A tyrosine on one of the target's helices is the landmark of this site, with side chains from several strands of the starting binder gathered around it. A largely nonpolar surface lies to one side of it and a group of arginines to the other. The target is a bacterial protein of the TIGR00725 family, and the binder is a 73-residue minibinder built mainly of strands. All structures and outcomes described here come from computation, and none has been tested by experiment.

Target sequence: MLTLDRSAARLLDARGREFDPRRRSWHPADQGTGGESVSPAEAVRWLQHGVETRWRIPVGLIGPREPEAQQLPVAEAVGAGLARLGFTVLCGGRQGVMEAACRGIAAAGGISVGLLPDAEWDAANAYVSIPIATGIGVARNAIIARACWALVAVGGGYGTISEAAFGLQFGRPVFGLAGAPRIPGVVQLEDWPELEERLCRTFLQLEEPGA

Starting binder sequence: SSNRKLVYSSEADGITMRIYEEGDNIVIEFDENGEKTLTLRIDFALDEKYVHEKDGDEEKDYLVDDDDDKTEI

The tyrosine is the target's Tyr158. The binder's first four strands cover the target's Ile161, Ser162, Ala165, Phe166, Leu168 and Gln169 and reach the loop holding Pro184, while an aspartate-rich binder segment faces the target's Arg65 and Arg94. Each mutant is made from, and compared with, the best design so far, called the template. Substitutions are always in the binder.

The first mutant combines Phe30Leu and Asp68Ser. Phe30, on the third strand, packs against the target's Ile161 and Ile183, and Asp68, on the seventh, hydrogen-bonds to the backbone of target Gly159. The pair is predicted to reduce affinity greatly. Leu30 finds no lasting partner, Ser68 bonds to target Arg65 instead, and the binder's Leu38 and Leu40 lose contact with target Tyr158. A smaller side chain may leave a gap at position 30, although the displaced hydrogen bond could matter as much.

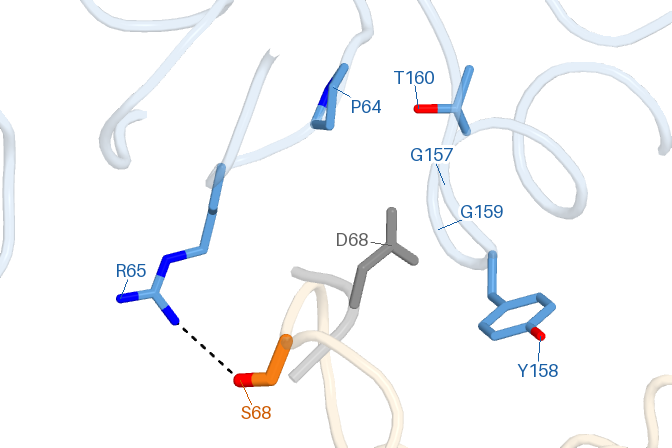
Asp68Ser is shown near target Arg65, Tyr158 and Gly159, with the old side chain gray, the new one orange and target residues blue. Each close-up shows one of several predicted models, with close polar atoms joined by dashes; the description keeps to bonds found in a majority of the models.

Phe44Met and Asp67Tyr alter two loops. Phe44 rests on the target's Val138 and Ala139, and Asp67 forms salt bridges with its Arg94 and Arg140. Swapping in both is expected to leave a far weaker binder. No reliable complex is obtained, so new contacts cannot be described. Losing a negative charge among arginines is a plausible cause, as is losing a rigid ring.

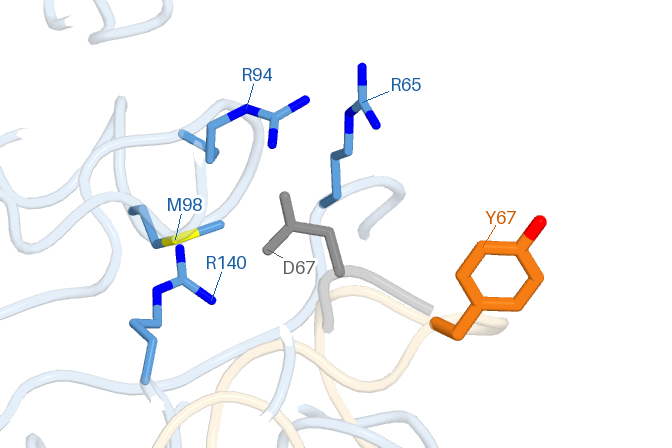
Asp67Tyr is laid onto the earlier design's pose beside target Arg65, Arg94 and Arg140.

Asp65Glu lengthens a sixth-strand residue that only grazes target Arg65, and Asp67Gln replaces the salt-bridging aspartate with a neutral amide. In silico, affinity declines steeply relative to the template. The binder's position is again uncertain. Glutamine can hydrogen-bond to arginine but cannot balance its charge, which may contribute.

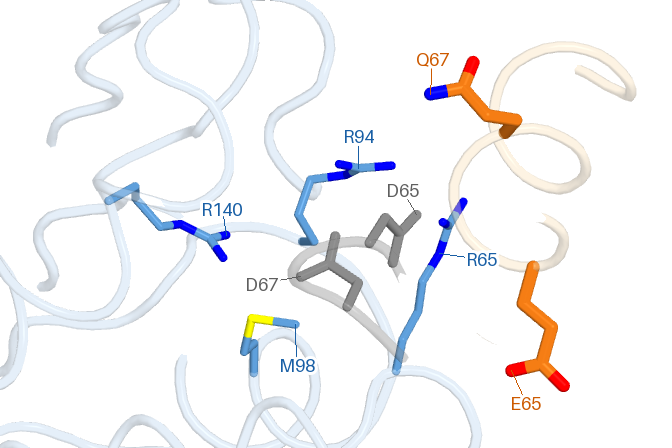
Asp67Gln and Asp65Glu are laid onto the earlier design's pose near target Arg65, Arg94 and Arg140.

On the fifth strand, Asp47Ile and Glu53Val replace acids that hydrogen-bond, respectively, to the backbone of target Val138 and to target Tyr158. Introducing them sharply lowers predicted affinity, and the binder has no well-defined placement. Neither hydrocarbon side chain can form such a bond, so the loss of one or both polar anchors may be responsible.

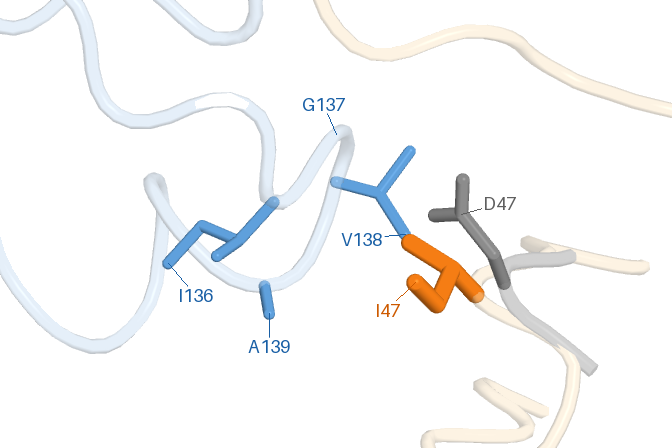
Asp47Ile is shown beside target Gly137, Val138 and Ala139.

Glu48Lys reverses the charge of a fifth-strand residue that only brushes target Val138. With this substitution the modelled complex is more stable, and the mutant becomes the template. Lys48 is just as peripheral, and the binder's Leu38 and Tyr62 lose contact with target Tyr158, so the contacts do not explain the gain. Relief of repulsion within this very acidic binder is one possibility.

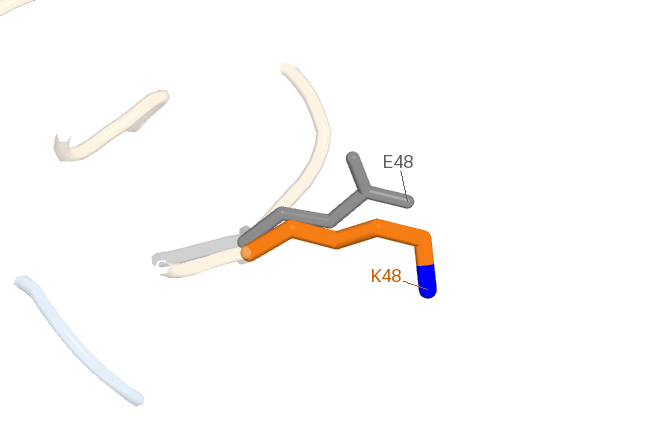
Glu48Lys is shown with no target residue close enough to be drawn.

Val51Ala trims a fifth-strand side chain that packs against target Tyr158. It seems to leave predicted complex formation about unchanged, and the template keeps its valine. Ala51 still reaches the tyrosine, and the binder's Leu38 regains contact with it, while binder Ile42 leaves target Phe166. A methyl group apparently suffices here.

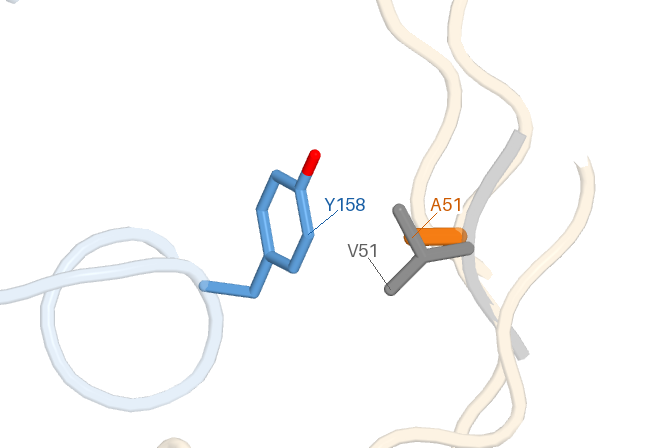
Val51Ala is shown against target Tyr158.

Tyr8Phe, Ile26Val, Glu53Ala and Val64Thr are made together. Tyr8, on the first strand, lies on the target's Leu168 and Gln169, and Ile26, on the third, lies on its Phe166. Glu53 and Val64 both meet target Tyr158. The combination is computed to be strongly affinity-reducing and yields no trustworthy arrangement of the chains. Removal of the Glu53 hydrogen bond is again a suspect, but it cannot be separated from the other changes.

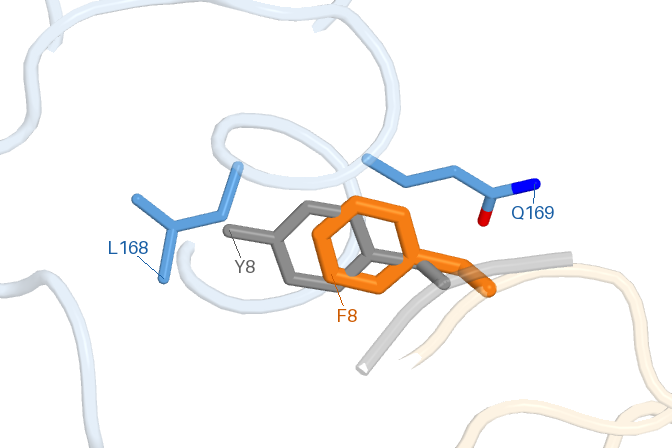
Tyr8Phe is shown beside target Leu168 and Gln169.

Another mutant joins Glu21Asp, Ile26Phe, Phe44Glu and Asp67Glu. Glu21, on the second strand, has no persistent target contact. Ile26 touches target Phe166, Phe44 covers target Val138 and Ala139, and Asp67 pairs with target Arg65 and Arg94. These swaps are predicted to make a much weaker binder. Asp21 remains out of contact and Phe26 still meets Phe166, but Glu44 keeps only Ala139. Glu67 retains the Arg94 bridge while approaching the target's Asp118. A charge on a nonpolar patch and repulsion between acids are both possible costs.

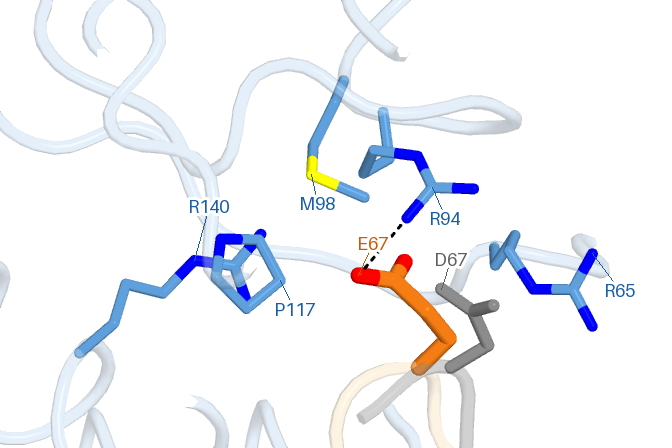
Asp67Glu is shown among target Arg65, Arg94, Pro117 and Arg140.

Ser2Pro, Tyr8Phe, Ser10Lys and Ile42Leu are tested as a set. Ser2 lies in a loop with no regular target contact, and Tyr8 covers target Leu168 and Gln169. Ser10, on the first strand, hydrogen-bonds to the backbone of target Pro184, and Ile42, on the fourth, touches target Val138 and Phe166. Computed affinity improves over the template, and all four are carried forward. Pro2 stays clear of the target, while Phe8 and Leu42 keep their predecessors' partners. Lys10 gives up the hydrogen bond but lies along target Pro184 and Gly185, and binder Met17 gains target Leu168. Broader nonpolar packing may outweigh the loss of that bond and of the bridge from Asp67 to target Arg94, though no single substitution can be credited.

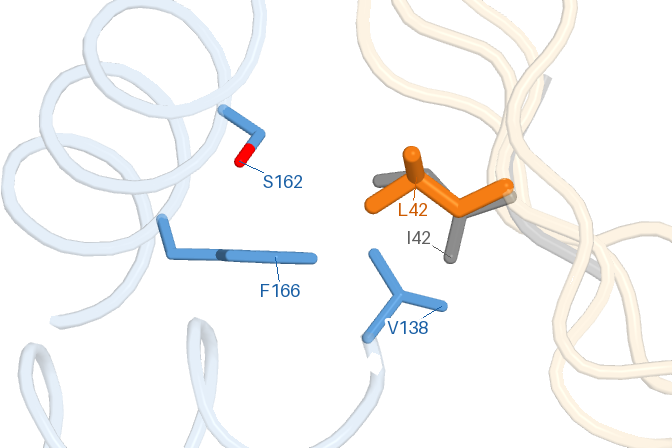
Ile42Leu is shown beside target Val138, Ser162 and Phe166.

Phe8Leu, Glu32Ser, Phe44Tyr and Lys70Ala are spread across the interface. Phe8 packs on target Leu168 and Gln169, Glu32 skims target Arg182, Phe44 sits on target Val138 and Ala139, and Lys70 touches target Tyr158. Introducing them lowers predicted affinity substantially. Leu8, Tyr44 and Ala70 keep the same partners, whereas Ser32 has none, and binder Met17 loses target Ile183. These modest shifts do not clearly account for so large a drop.

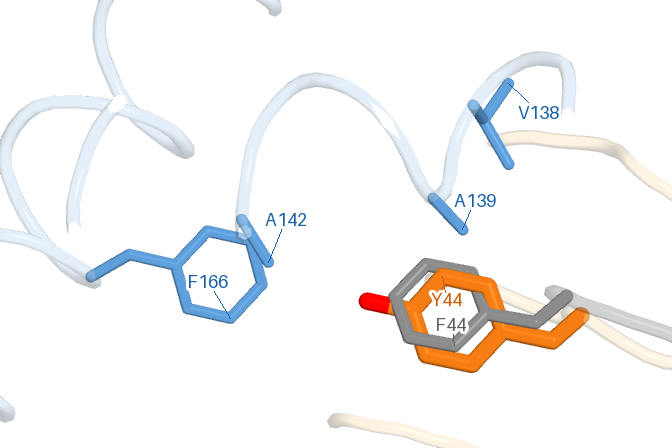
Phe44Tyr is shown near target Val138, Ala139 and Phe166.

Asp67Tyr is now made alone. In this template Asp67 bridges to target Arg65 and lies close to the like-charged target Glu66. The complex is expected to be far less stable. Tyr67 packs against the target's Arg65 and Arg94 and hydrogen-bonds to its Arg94 and Asp118, while binder Asp69 takes up a bridge to Arg65. The new contacts apparently cannot replace a compact acid in this loop.

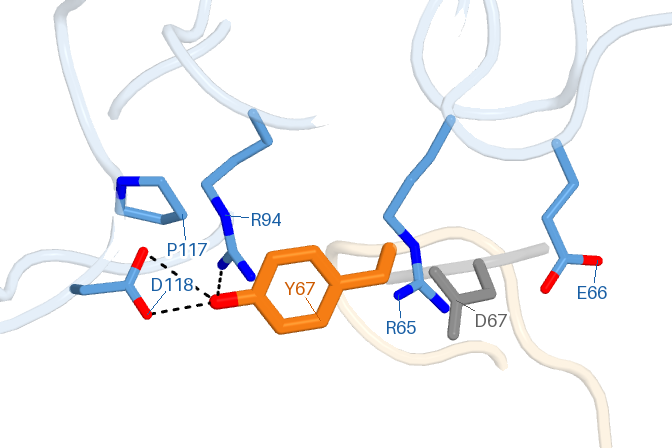
Asp67Tyr is shown among target Arg65, Glu66, Arg94 and Asp118.

Lys48Trp and Asp67Glu change the residue that brushes target Val138 and the one that bridges to target Arg65. In the model they strongly disfavor complex formation. Trp48 remains marginal, and Glu67 bridges to both Arg65 and Arg94 of the target, while binder Asp68 loses target Gly157. Since the charge at 67 is preserved, side-chain length may matter too, although the exposed tryptophan or the loss of Lys48 could equally be responsible.

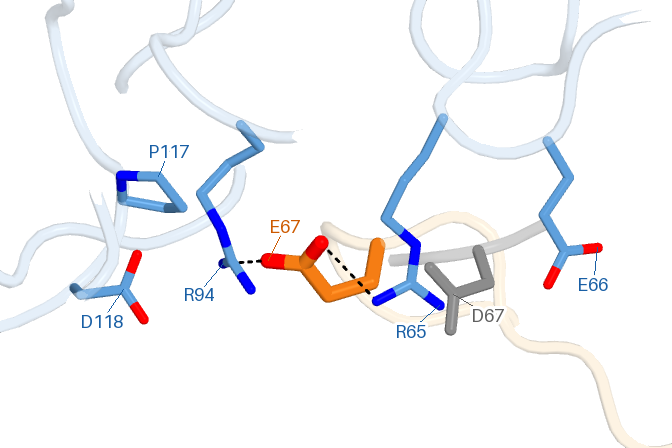
Asp67Glu is shown among target Arg65, Glu66, Arg94 and Asp118.

Val51Phe and Glu53Tyr put rings beside target Tyr158, which Val51 packs against and Glu53 hydrogen-bonds. This is predicted to be a strongly affinity-reducing change. Both rings touch the tyrosine, and Phe51 also reaches target Gly159, but the hydrogen bond disappears and binder Asp68 loses contact with Tyr158. Crowding, the missing bond or both may outweigh the added surface.

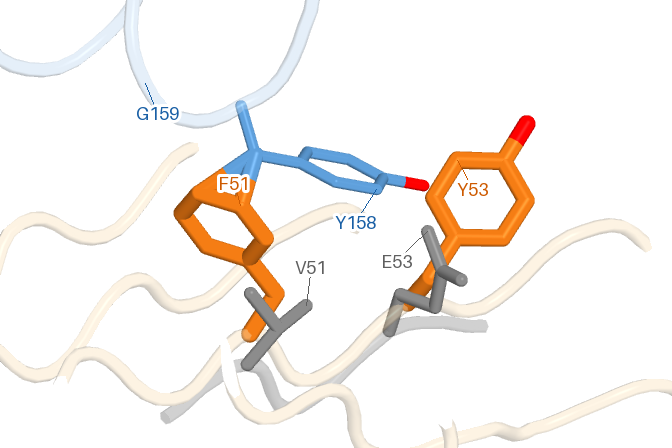
Val51Phe and Glu53Tyr are shown beside target Tyr158 and Gly159.

Ile26Ser shrinks the residue on target Phe166, and Lys49Phe replaces a fifth-strand lysine that hardly reaches target Tyr158 and Gly159. Together they are expected to give a stronger binder, which becomes the template. Phe49 packs on the target's Val138, Tyr158 and Gly159. Ser26 still touches Phe166, and binder Ile28 now does so too. The ring probably fills underused space, but the smaller residue at 26 may also help the strands settle.

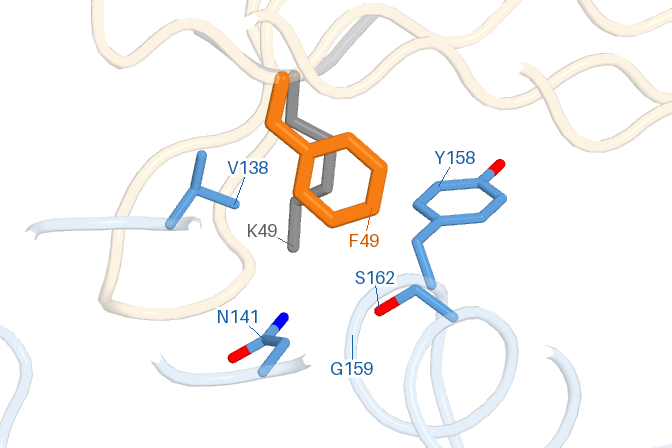
Lys49Phe is shown among target Val138, Tyr158, Gly159 and Ser162.

Lys10Glu, Phe30Val, Glu32Lys and Glu53Asp are combined. Lys10 lies on target Pro184 and Gly185, Phe30 on target Ile161 and Ile183, Glu32 now bridges to target Arg182, and Glu53 bonds to target Tyr158. In silico, affinity declines relative to the template. Glu10 keeps only Pro184, Val30 scarcely reaches Ile183, and Lys32 has no stable partner. Asp53 preserves the hydrogen bond, so thinner packing and the broken salt bridge seem the likelier causes.

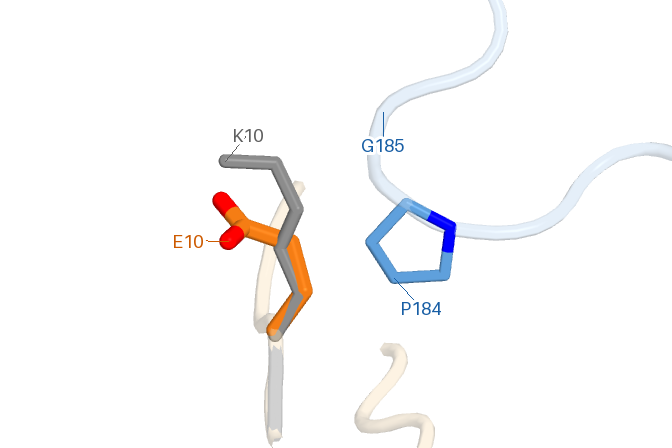
Lys10Glu is shown beside target Pro184 and Gly185.

Leu40Gln changes a fourth-strand residue packed on target Ile161 and Ser162, and Lys48Met changes the lysine at the edge of target Val138. Introducing the pair lowers predicted affinity. Gln40 hydrogen-bonds to the backbone of target Tyr158 and still touches Ile161, Met48 stays peripheral, and binder Leu42 loses Val138. The new bond may not repay burial of a polar amide, and removing the charge at 48 may also count.

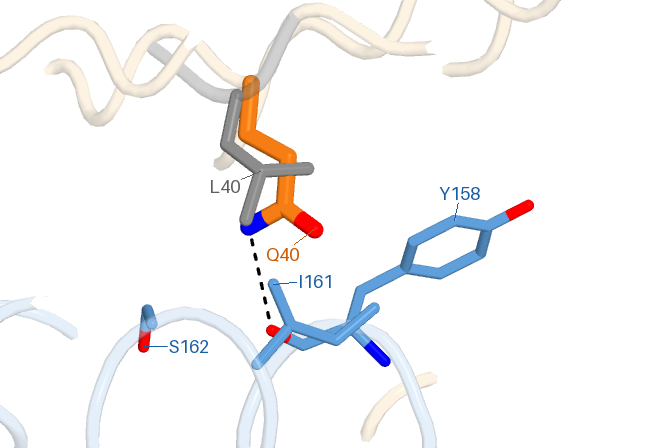
Leu40Gln is shown near target Tyr158, Ile161 and Ser162.

The best design overall carries Ser2Pro, Tyr8Phe, Ser10Lys, Ile26Ser, Ile42Leu, Glu48Lys and Lys49Phe. Its interface is modelled with confidence, and it is predicted to bind far better than the starting design.

Final binder sequence: SPNRKLVFSKEADGITMRIYEEGDNSVIEFDENGEKTLTLRLDFALDKFYVHEKDGDEEKDYLVDDDDDKTEI

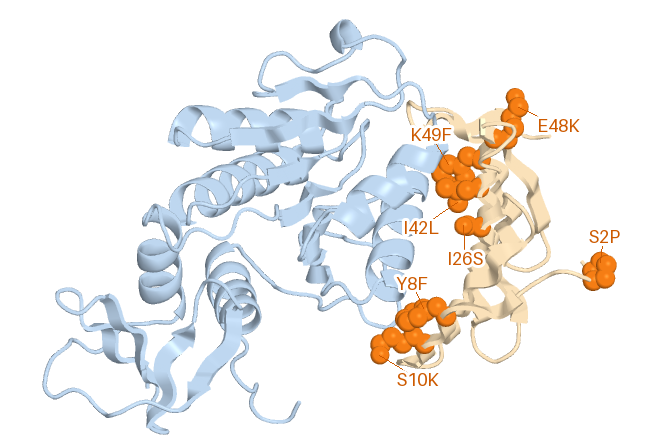
The final complex is shown with the target pale blue, the binder pale orange and the side chains that differ from the start as orange spheres.

For this target, the predictions favor a broad nonpolar face held by a few polar anchors, although most positions were tested only in combination. On the binder, Phe8, Met17, Ile19, Ile28, Phe30, Leu40 and Leu42 cover the target surface from Ile161 to Gln169, with Lys10 lying along target Pro184. Phenylalanines at binder positions 44 and 49 meet target Val138, the latter also reaching Tyr158. Small side chains are tolerated at binder positions 26 and 51, and lysine is preferred to glutamate at 48.

The favored polar residues on the binder are a short acid at 67 facing target Arg65 and Arg94, an acid at 53 bonded to target Tyr158, Glu32 near target Arg182, and Asp47 and Asp68 against the target's backbone. The predictions argue most directly against tyrosine at 67. More tentatively, they argue against any other replacement of that aspartate, shrinking Phe30, placing polar groups at 40 or 44, and putting rings at both 51 and 53.